The starting design is an 84-residue helical minibinder that rests its first two helices, and the acidic loop between them, against an archaeal PUA domain-containing protein. All structures come from modelling, and the effects on binding are predicted from those modelled interfaces rather than measured.

Target: MLGDLVRLRAVADYQFGRGAGDALFPSDATVEYSKNTGKPRHVEAGGALLASYRPNDGLFTLTIAGARRLLEGTGAPGYTVTILDDVVEAVEGGGNVFAKHVADAGEAIRPGDEVVVVNPGREVIAVGKALLTREEMLRFKTGAAVKVRRGRSRHR

Starting design: MSEEEEFEDLLFTLLEDDDPDDIEDFLESHFKRVAGSPERMKELSSRFLDFAISELGRFAREGNPRKVARAILIIAAVIAIILQ

The predicted pose of the binder on its target:
């Protein structure tokens, strides 16, 4: 348990940058494990589900709650994709992010990476998978840049 | 964070989970932890059930059979928890 948190924090720091491990795996974190494989599956803290373990590559996906903690704890935009205000409503409702709507993106983002979509005020709008690199997001006029897994609200 | 937002985080995480074998055990542990008592656990599980059924309807109208199939498994797991 304790030794596992150290390793999981290190993976989060590798994936999202310094501070990520402490943000996603606070001292009161609970990690749920697979009965069949013994590998981690879900991370919870404060009654909120924060992240899930991807068994294929050993990296994490985020909930909205997890993304908020991550953004607060790291301060660094390496995993963020910033979108224009005029598309926030569509994206927070679950719509994908298209390249022409990207205002900025983390320098090292690669296709397949878990990313946090933010507005210019750095509020979490959505989480999902990058489909393009930063360079492609900023250069392309058409096509999806982020496949949104979960927007912050669907009640509109 | 509202309960609806927490339910959305929970549901969409489980919809994308690569290994569904542990859904019931995970949900039971999660609801026990959040609720803090068996009485509140049953109430919380029932509210999540209602939410999941509503979302199943949305997925069906969107024509998303993969999400529909997974939501049915999640709903079945919640029902099993409630009937314990």
């Amino acid at each position: 348990m304790l030794g596992d948190l150290v390793r999981l924090r290190a993976v989060a720091d590798y994936q999202f940058g310094r501070g990520a491990g402490d943000a996603l795996f606070p001292s009161d974190a609970t990690v749920e494990y697979s009965k069949n494989t013994g590998k981690p599956r879900h991370v919870e803290a404060g009654g909120a589900l924060l992240a899930s373990y991807r068994p294929n590559d050993g990296l994490f996906t985020l909930t909205i709650a997890g993304a908020r903690r991550l953004l607060e704890g790291t301060g660094a935009p390496g995993y963020t994709v910033t979108i224009l205000d005029d598309v926030v409503e569509a994206v927070e409702g679950g719509g994908n992010v298209f390249a022409k709507h990207v205002a900025d993106a983390g320098e090292a983002i690669r296709p397949g990476d878990e990313v946090v979509v933010v507005n210019p005020g750095r509020e979490v709008i959505a989480v999902g998978k990058a489909l393009l690199t930063r360079e492609e997001m900023l250069r392309f006029k058409t096509g999806a840049a982020v496949k949104v897994r979960r927007g912050r609200s669907r009640h509109r | 964070m509202s309960e609806e937002e927490e339910f959305e985080d929970l549901l969409f995480t489980l919809l994308e989970d690569d290994d569904p074998d542990d859904i019931e055990d995970f949900l039971e542990s999660h609801f026990k932890r959040v609720a803090g008592s068996p009485e509140r656990m049953k109430e919380l599980s029932s509210r999540f059930l209602d939410f999941a059924i509503s979302e199943l309807g949305r997925f069906a109208r969107e024509g998303n059979p993969r999400k529909v199939a997974r939501a049915i498994l999640i709903i079945a797991a919640v029902i099993a928890i409630i009937l314990q």

Binder helix 1 runs past target R68, R149 and R150 and meets the start of the target helix at I64 and A65. The loop reaches target R41 and H42, while helix 2 extends from the target's S34–N36 loop across the strand residues E32 and E44. Each step is compared with the parent sequence, the best design up to that point.

The first step, E55→A, removes a helix 3 glutamate that only grazes target R154. The predicted binding outcome, with the parent sequence as the point of comparison, is a wash. Alanine makes no steady contact, and the salt bridge from binder E8 to target R150 disappears, suggesting that neither interaction contributes much here. E55 is kept.

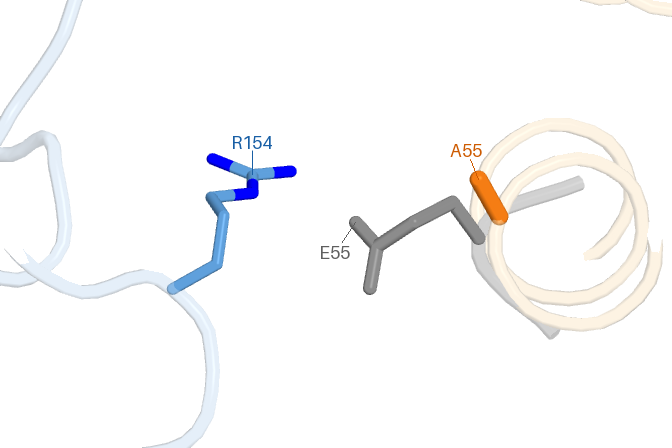
E55→A near target R154, with the old side chain in gray, the new one in orange and target residues in blue. Throughout, dashed lines are the polar contacts of just the one model drawn; a bond that most other predictions lack is treated as absent in the text.

E8→D shortens a helix 1 side chain that lies against target R150 and forms a salt bridge with it. This pushes predicted binding downward. The variant has no reliable docked arrangement, so contacts cannot explain the loss, but retaining the charge is not enough. E8 stays.

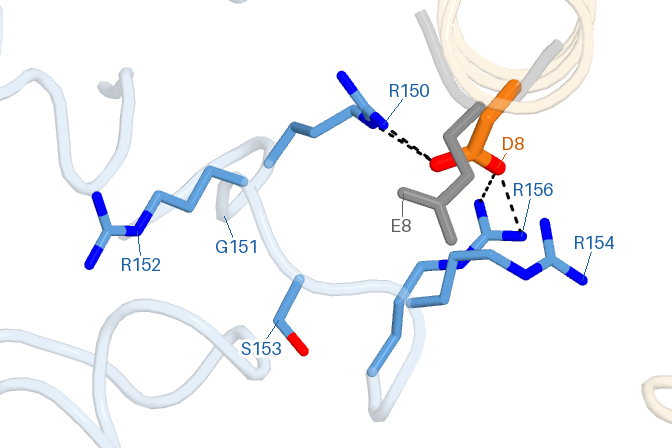
E8→D beside target R150, S153 and R154.

D22→W replaces a helix 2 aspartate that hydrogen-bonds to target S34 and the K35 backbone and pairs with target R41. Binding is expected to decrease relative to the parent sequence. Its placement is uncertain, but a bulky, uncharged indole is probably a poor match for this polar loop. The substitution is dropped.

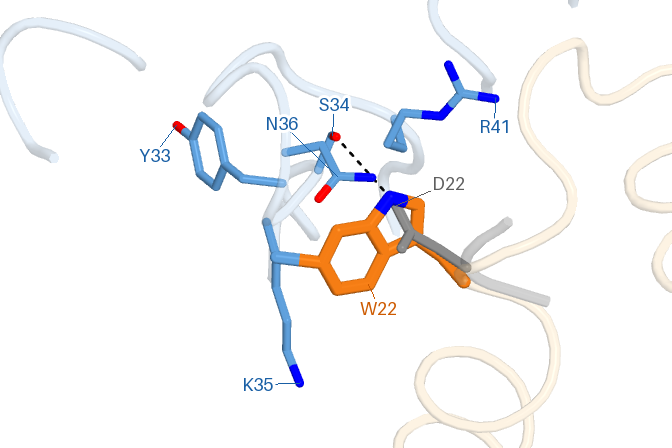
D22→W among target S34, K35, N36 and R41.

In R33→L/R58→F, binder R33 rests on target T30 and bridges to target E32 and E44, while R58 in helix 3 has no stable partner. The computed outcome is a loss, and neither substitution is kept. No dependable complex emerges. Leucine cannot pair with the target glutamates, a plausible cause, although R58→F may also contribute.

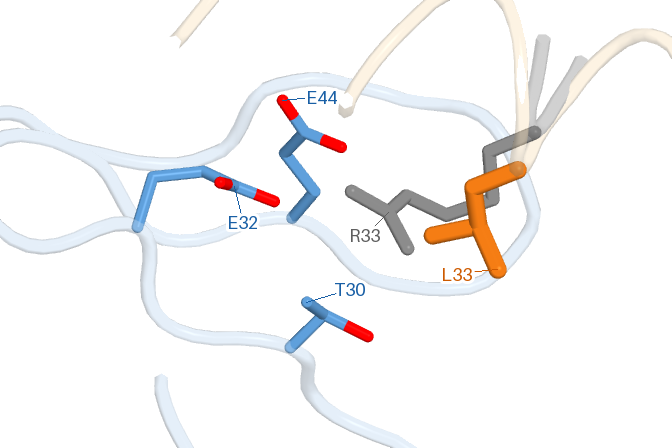
R33→L opposite target T30, E32 and E44.

D22→S/R33→Y alters both the aspartate at the target's S34 loop and the arginine facing target E32 and E44. Together they drive predicted binding down. The binding mode is unresolved. Both new side chains can hydrogen-bond but neither is charged, so lost salt bridges at either site could be responsible. The parent sequence stands.

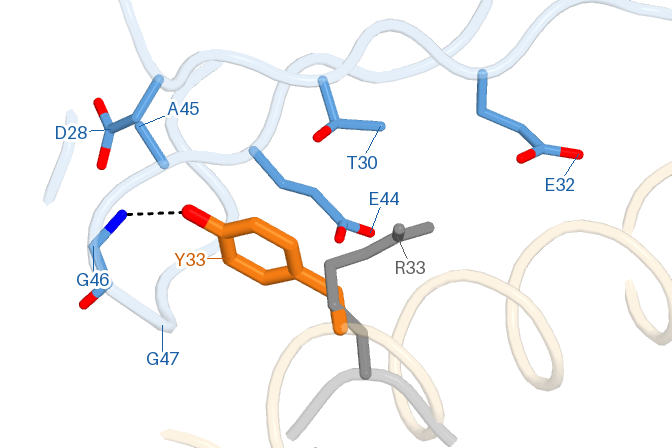
R33→Y near target T30, E32 and E44.

F12→A/S45→I removes a helix 1 ring that lies against target R150 and enlarges a helix 3 serine with no lasting target contact. Binding is expected to weaken, and the pair is discarded. The variant cannot be placed with confidence. Alanine would leave the arginine less covered, though an effect of isoleucine on the binder's fold cannot be excluded.

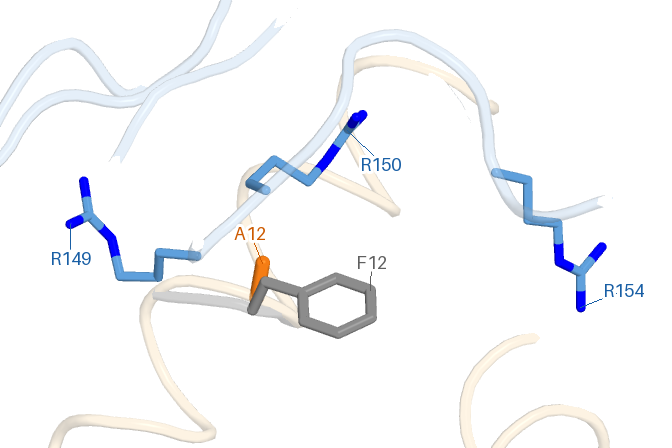
F12→A beside target R149, R150 and R154.

D22→E/F31→L lengthens the acid that engages target S34, K35 and R41, and replaces a helix 2 phenylalanine with no steady target contact. Against the parent sequence, the predicted result is a gain. E22 preserves the aspartate's interactions, adds hydrogen bonds to the side chain and backbone of target N36, and nestles against target S34, K35 and R41. Binder R33 also settles onto target E44, while L31 stays out of contact. The extra reach of glutamate is a likely explanation, but neither substitution is tested alone. This variant becomes the parent sequence.

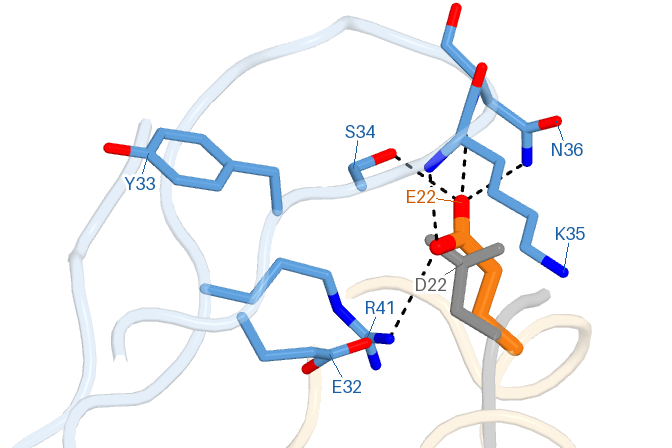
D22→E with target S34, K35, N36 and R41.

E16→D/E22→D shortens both the helix 1 glutamate resting on target R149 and the newly introduced one at the target's S34–N36 loop. Predicted binding moves downward. D16 forms a salt bridge with target R149, but D22 loses target N36 and R41 and sits near the like charge of target E32. Binder E5 and E8 also let go of target S153. The result fits a preference for the longer acid at position 22, without clearing D16 of blame. Both glutamates are retained.

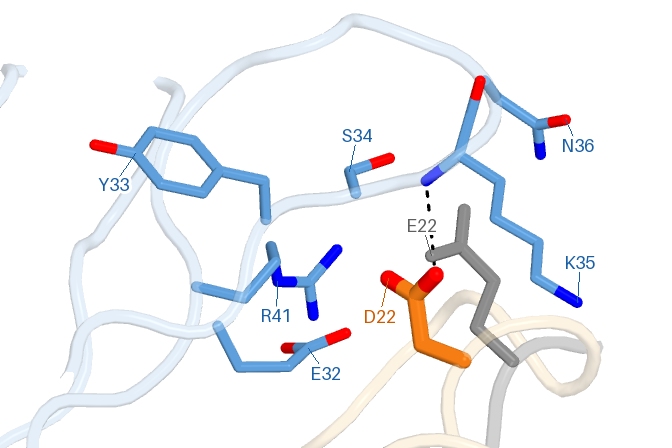
E22→D among target E32, S34, K35, N36 and R41.

E5→Q/D9→P changes neighboring turns of helix 1. Binder E5 pairs with target R68, touches S153 and hydrogen-bonds through its backbone to R150. Binder D9 sits against target T63 and I64, hydrogen-bonds to the I64 and A65 backbone, and pairs with R150. Binding is expected to fall sharply, and no credible docking remains. An aspartate is well suited to the free backbone NH groups at the start of a target helix. Proline cannot serve that role and may distort helix 1, while glutamine gives up the charge facing target R68. Neither is adopted.

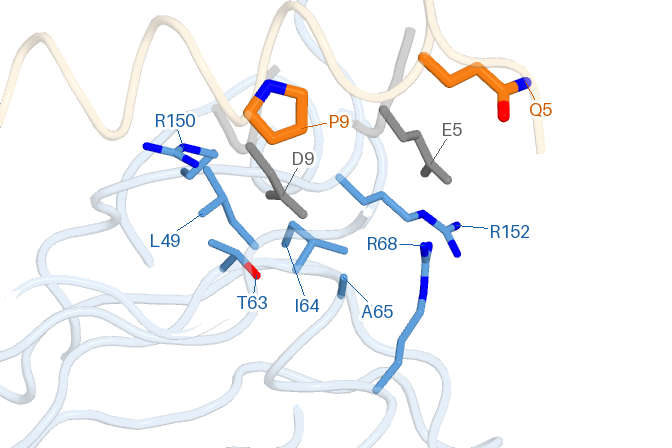
E5→Q/D9→P near target T63, I64, A65, R68 and R150.

In E4→L/H30→R, binder E4 only brushes target S153, and H30 in helix 2 lies against target E44 and hydrogen-bonds to it. The modelled outcome is a loss. R30 forms a salt bridge with target E44, hydrogen-bonds to the G47 backbone and touches A48, while L4 skims target H155. Binder F12 and R58 pick up target R154, but E5 and E8 lose target S153. These mixed changes do not clearly explain the result, and the parent sequence is unchanged.

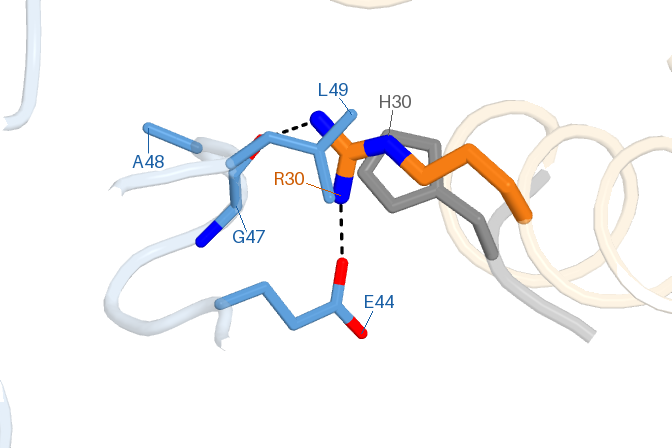
H30→R beside target E44, G47, A48 and L49.

E5→N/D9→F again replaces the acid paired with target R68 and the one bound to the target I64–A65 backbone. This sends predicted binding steeply downward, with no trustworthy placement. Phenylalanine cannot accept the backbone hydrogen bonds and may crowd the site, and asparagine is short and neutral. Their shares cannot be separated, and both are rejected.

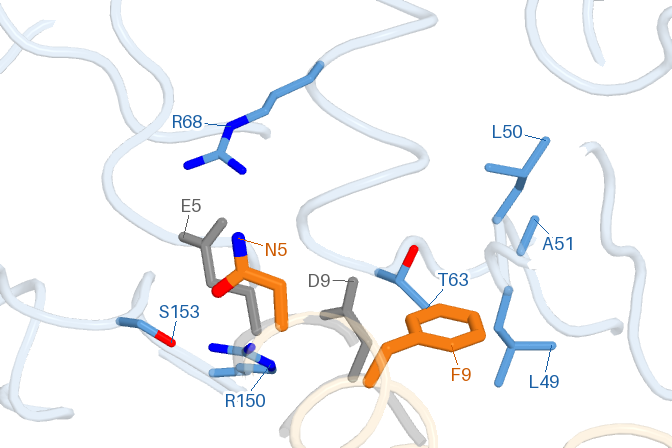
E5→N/D9→F laid onto the parent's pose, near target T63, R68 and R150.

D9→S/F26→L changes that same aspartate along with a helix 2 ring lying across target E32, H42 and L49. Binding is expected to drop far below that of the parent sequence, which is retained. The docking is again uncertain. Serine can hydrogen-bond but cannot form a salt bridge with target R150, and leucine offers less flat surface, so either could be costly.

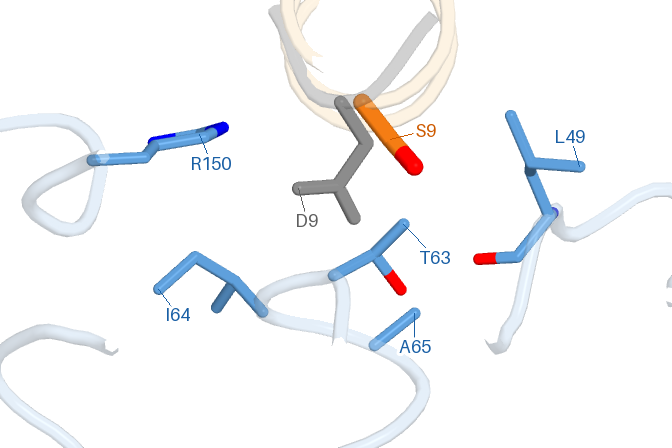
D9→S laid onto the parent's pose, near target T63, I64, A65 and R150.

F26→M changes only the ring that covers target E32, H42 and L49. The predicted outcome is a large loss, and the model finds no convincing fit. Methionine, like leucine, is hydrophobic, so this patch probably calls for the shape and rigidity of an aromatic ring. F26 stays.

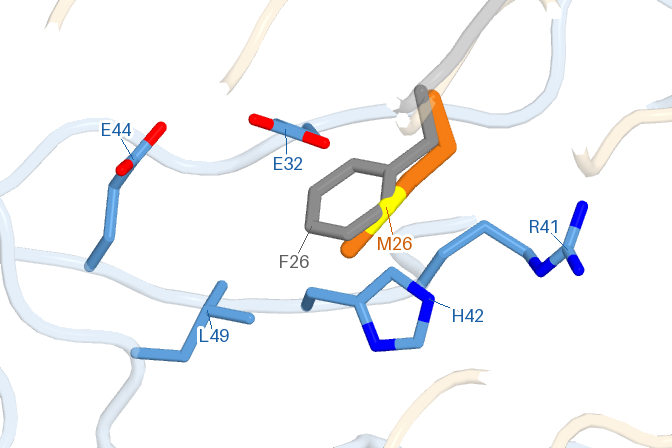
F26→M over target E32, H42 and L49.

E22→R reverses the charge of the side chain that engages target S34, K35, N36 and R41. This lowers predicted binding. R22 finds a salt bridge with target E32, hydrogen-bonds to the Y33 backbone and leans on K35, but gives up S34, N36 and R41. The new pairing apparently does not repay the loss of that network, and E22 is kept.

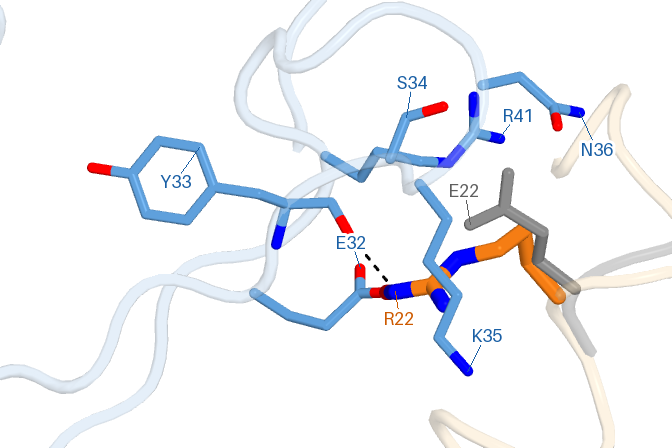
E22→R among target E32, Y33, K35 and R41.

E8→G removes a side chain that, in the current parent sequence, pairs with target R150 and both touches and hydrogen-bonds to target S153. Binding is expected to increase greatly. G8 makes only glancing contact with target R150, while binder E4 and F51 now lie against target R154. Binder E5 loses target S153, and E22 loses its bond to the target N36 backbone. Glycine usually destabilizes a helix, but here it may make room for the target's C-terminal tail to settle, which aspartate would not have done. This variant becomes the parent sequence.

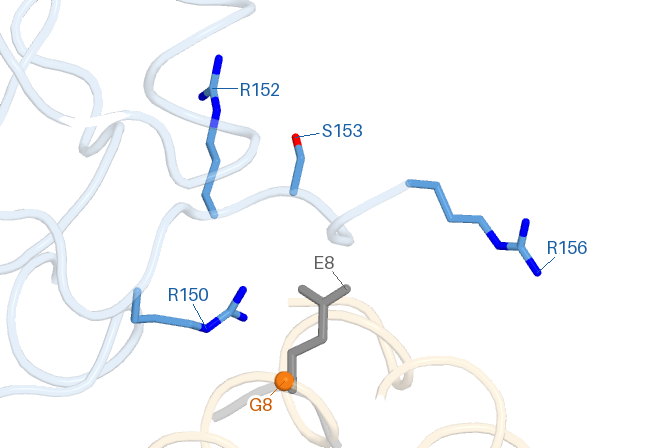
E8→G beside target R150, R152 and S153.

K42→R exchanges basic residues at a helix 3 position with no stable target contact. The computed binding outcome is essentially a draw. Arginine finds no partner either, as expected for a conservative substitution away from the interface, and K42 remains.

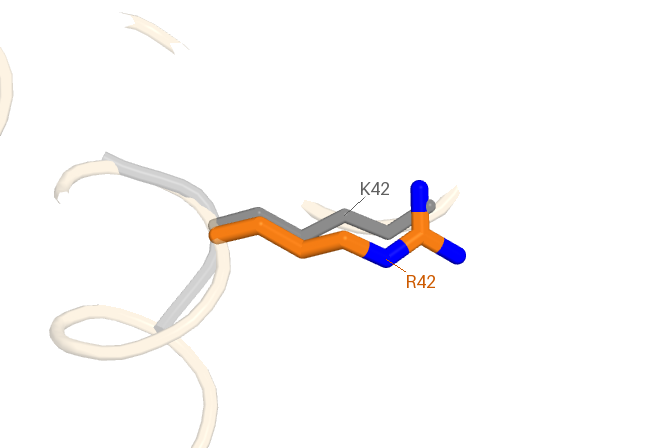
K42→R, with no target residue close enough to be drawn.

E5→K reverses the charge that pairs with target R68, at a position whose backbone hydrogen-bonds to target R150. This pushes predicted binding sharply downward. The backbone bond survives, but K5 now sits near the positive R68, and binder E4 and F51 lose target R154. New contacts from binder R58 and E62 to R154 do not compensate. Trading attraction for repulsion is the likely cause, and E5 is retained.

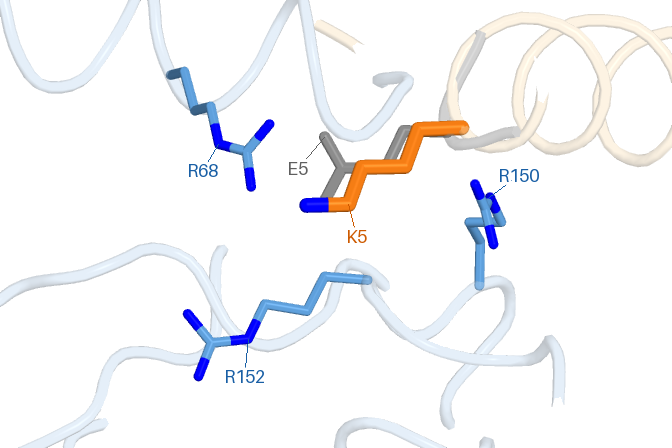
E5→K near target R68, R150 and R152.

The best design overall carries E8→G/D22→E/F31→L. It is predicted to bind far better than the starting design, with a confidently modelled interface.

Final design: MSEEEEFGDLLFTLLEDDDPDEIEDFLESHLKRVAGSPERMKELSSRFLDFAISELGRFAREGNPRKVARAILIIAAVIAIILQ

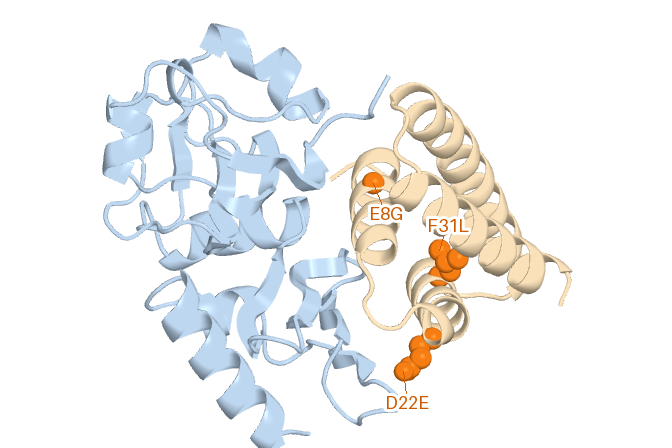
The final complex, with the target in pale blue, the binder in pale orange and side chains that differ from the start as orange spheres.

The predictions favor a binder that meets this target's basic residues with well-placed acids and covers its strand surface with an aromatic ring. The clearest single-substitution evidence supports binder E5 opposite target R68, F26 over target E32 and H42, and glycine at position 8. In the final model, target R154 is gathered in by binder E4, F51, S54 and E55. At position 22, glutamate is preferred for hydrogen bonding to the target's S34–N36 loop, although in that model it lies near target E32 and no longer pairs with R41, which binder D17 and D19 engage.

Paired substitutions give less direct support for an aspartate at position 9 against the target I64–A65 backbone, a ring at position 12 on target R150, and an arginine at position 33 facing target E44. The predictions disfavor a positive charge at position 5 or 22, tryptophan at 22, a non-aromatic side chain at 26 and an acid at 8. They also caution against judging a design by its salt bridges alone, since several variants that gain one are predicted to bind less well.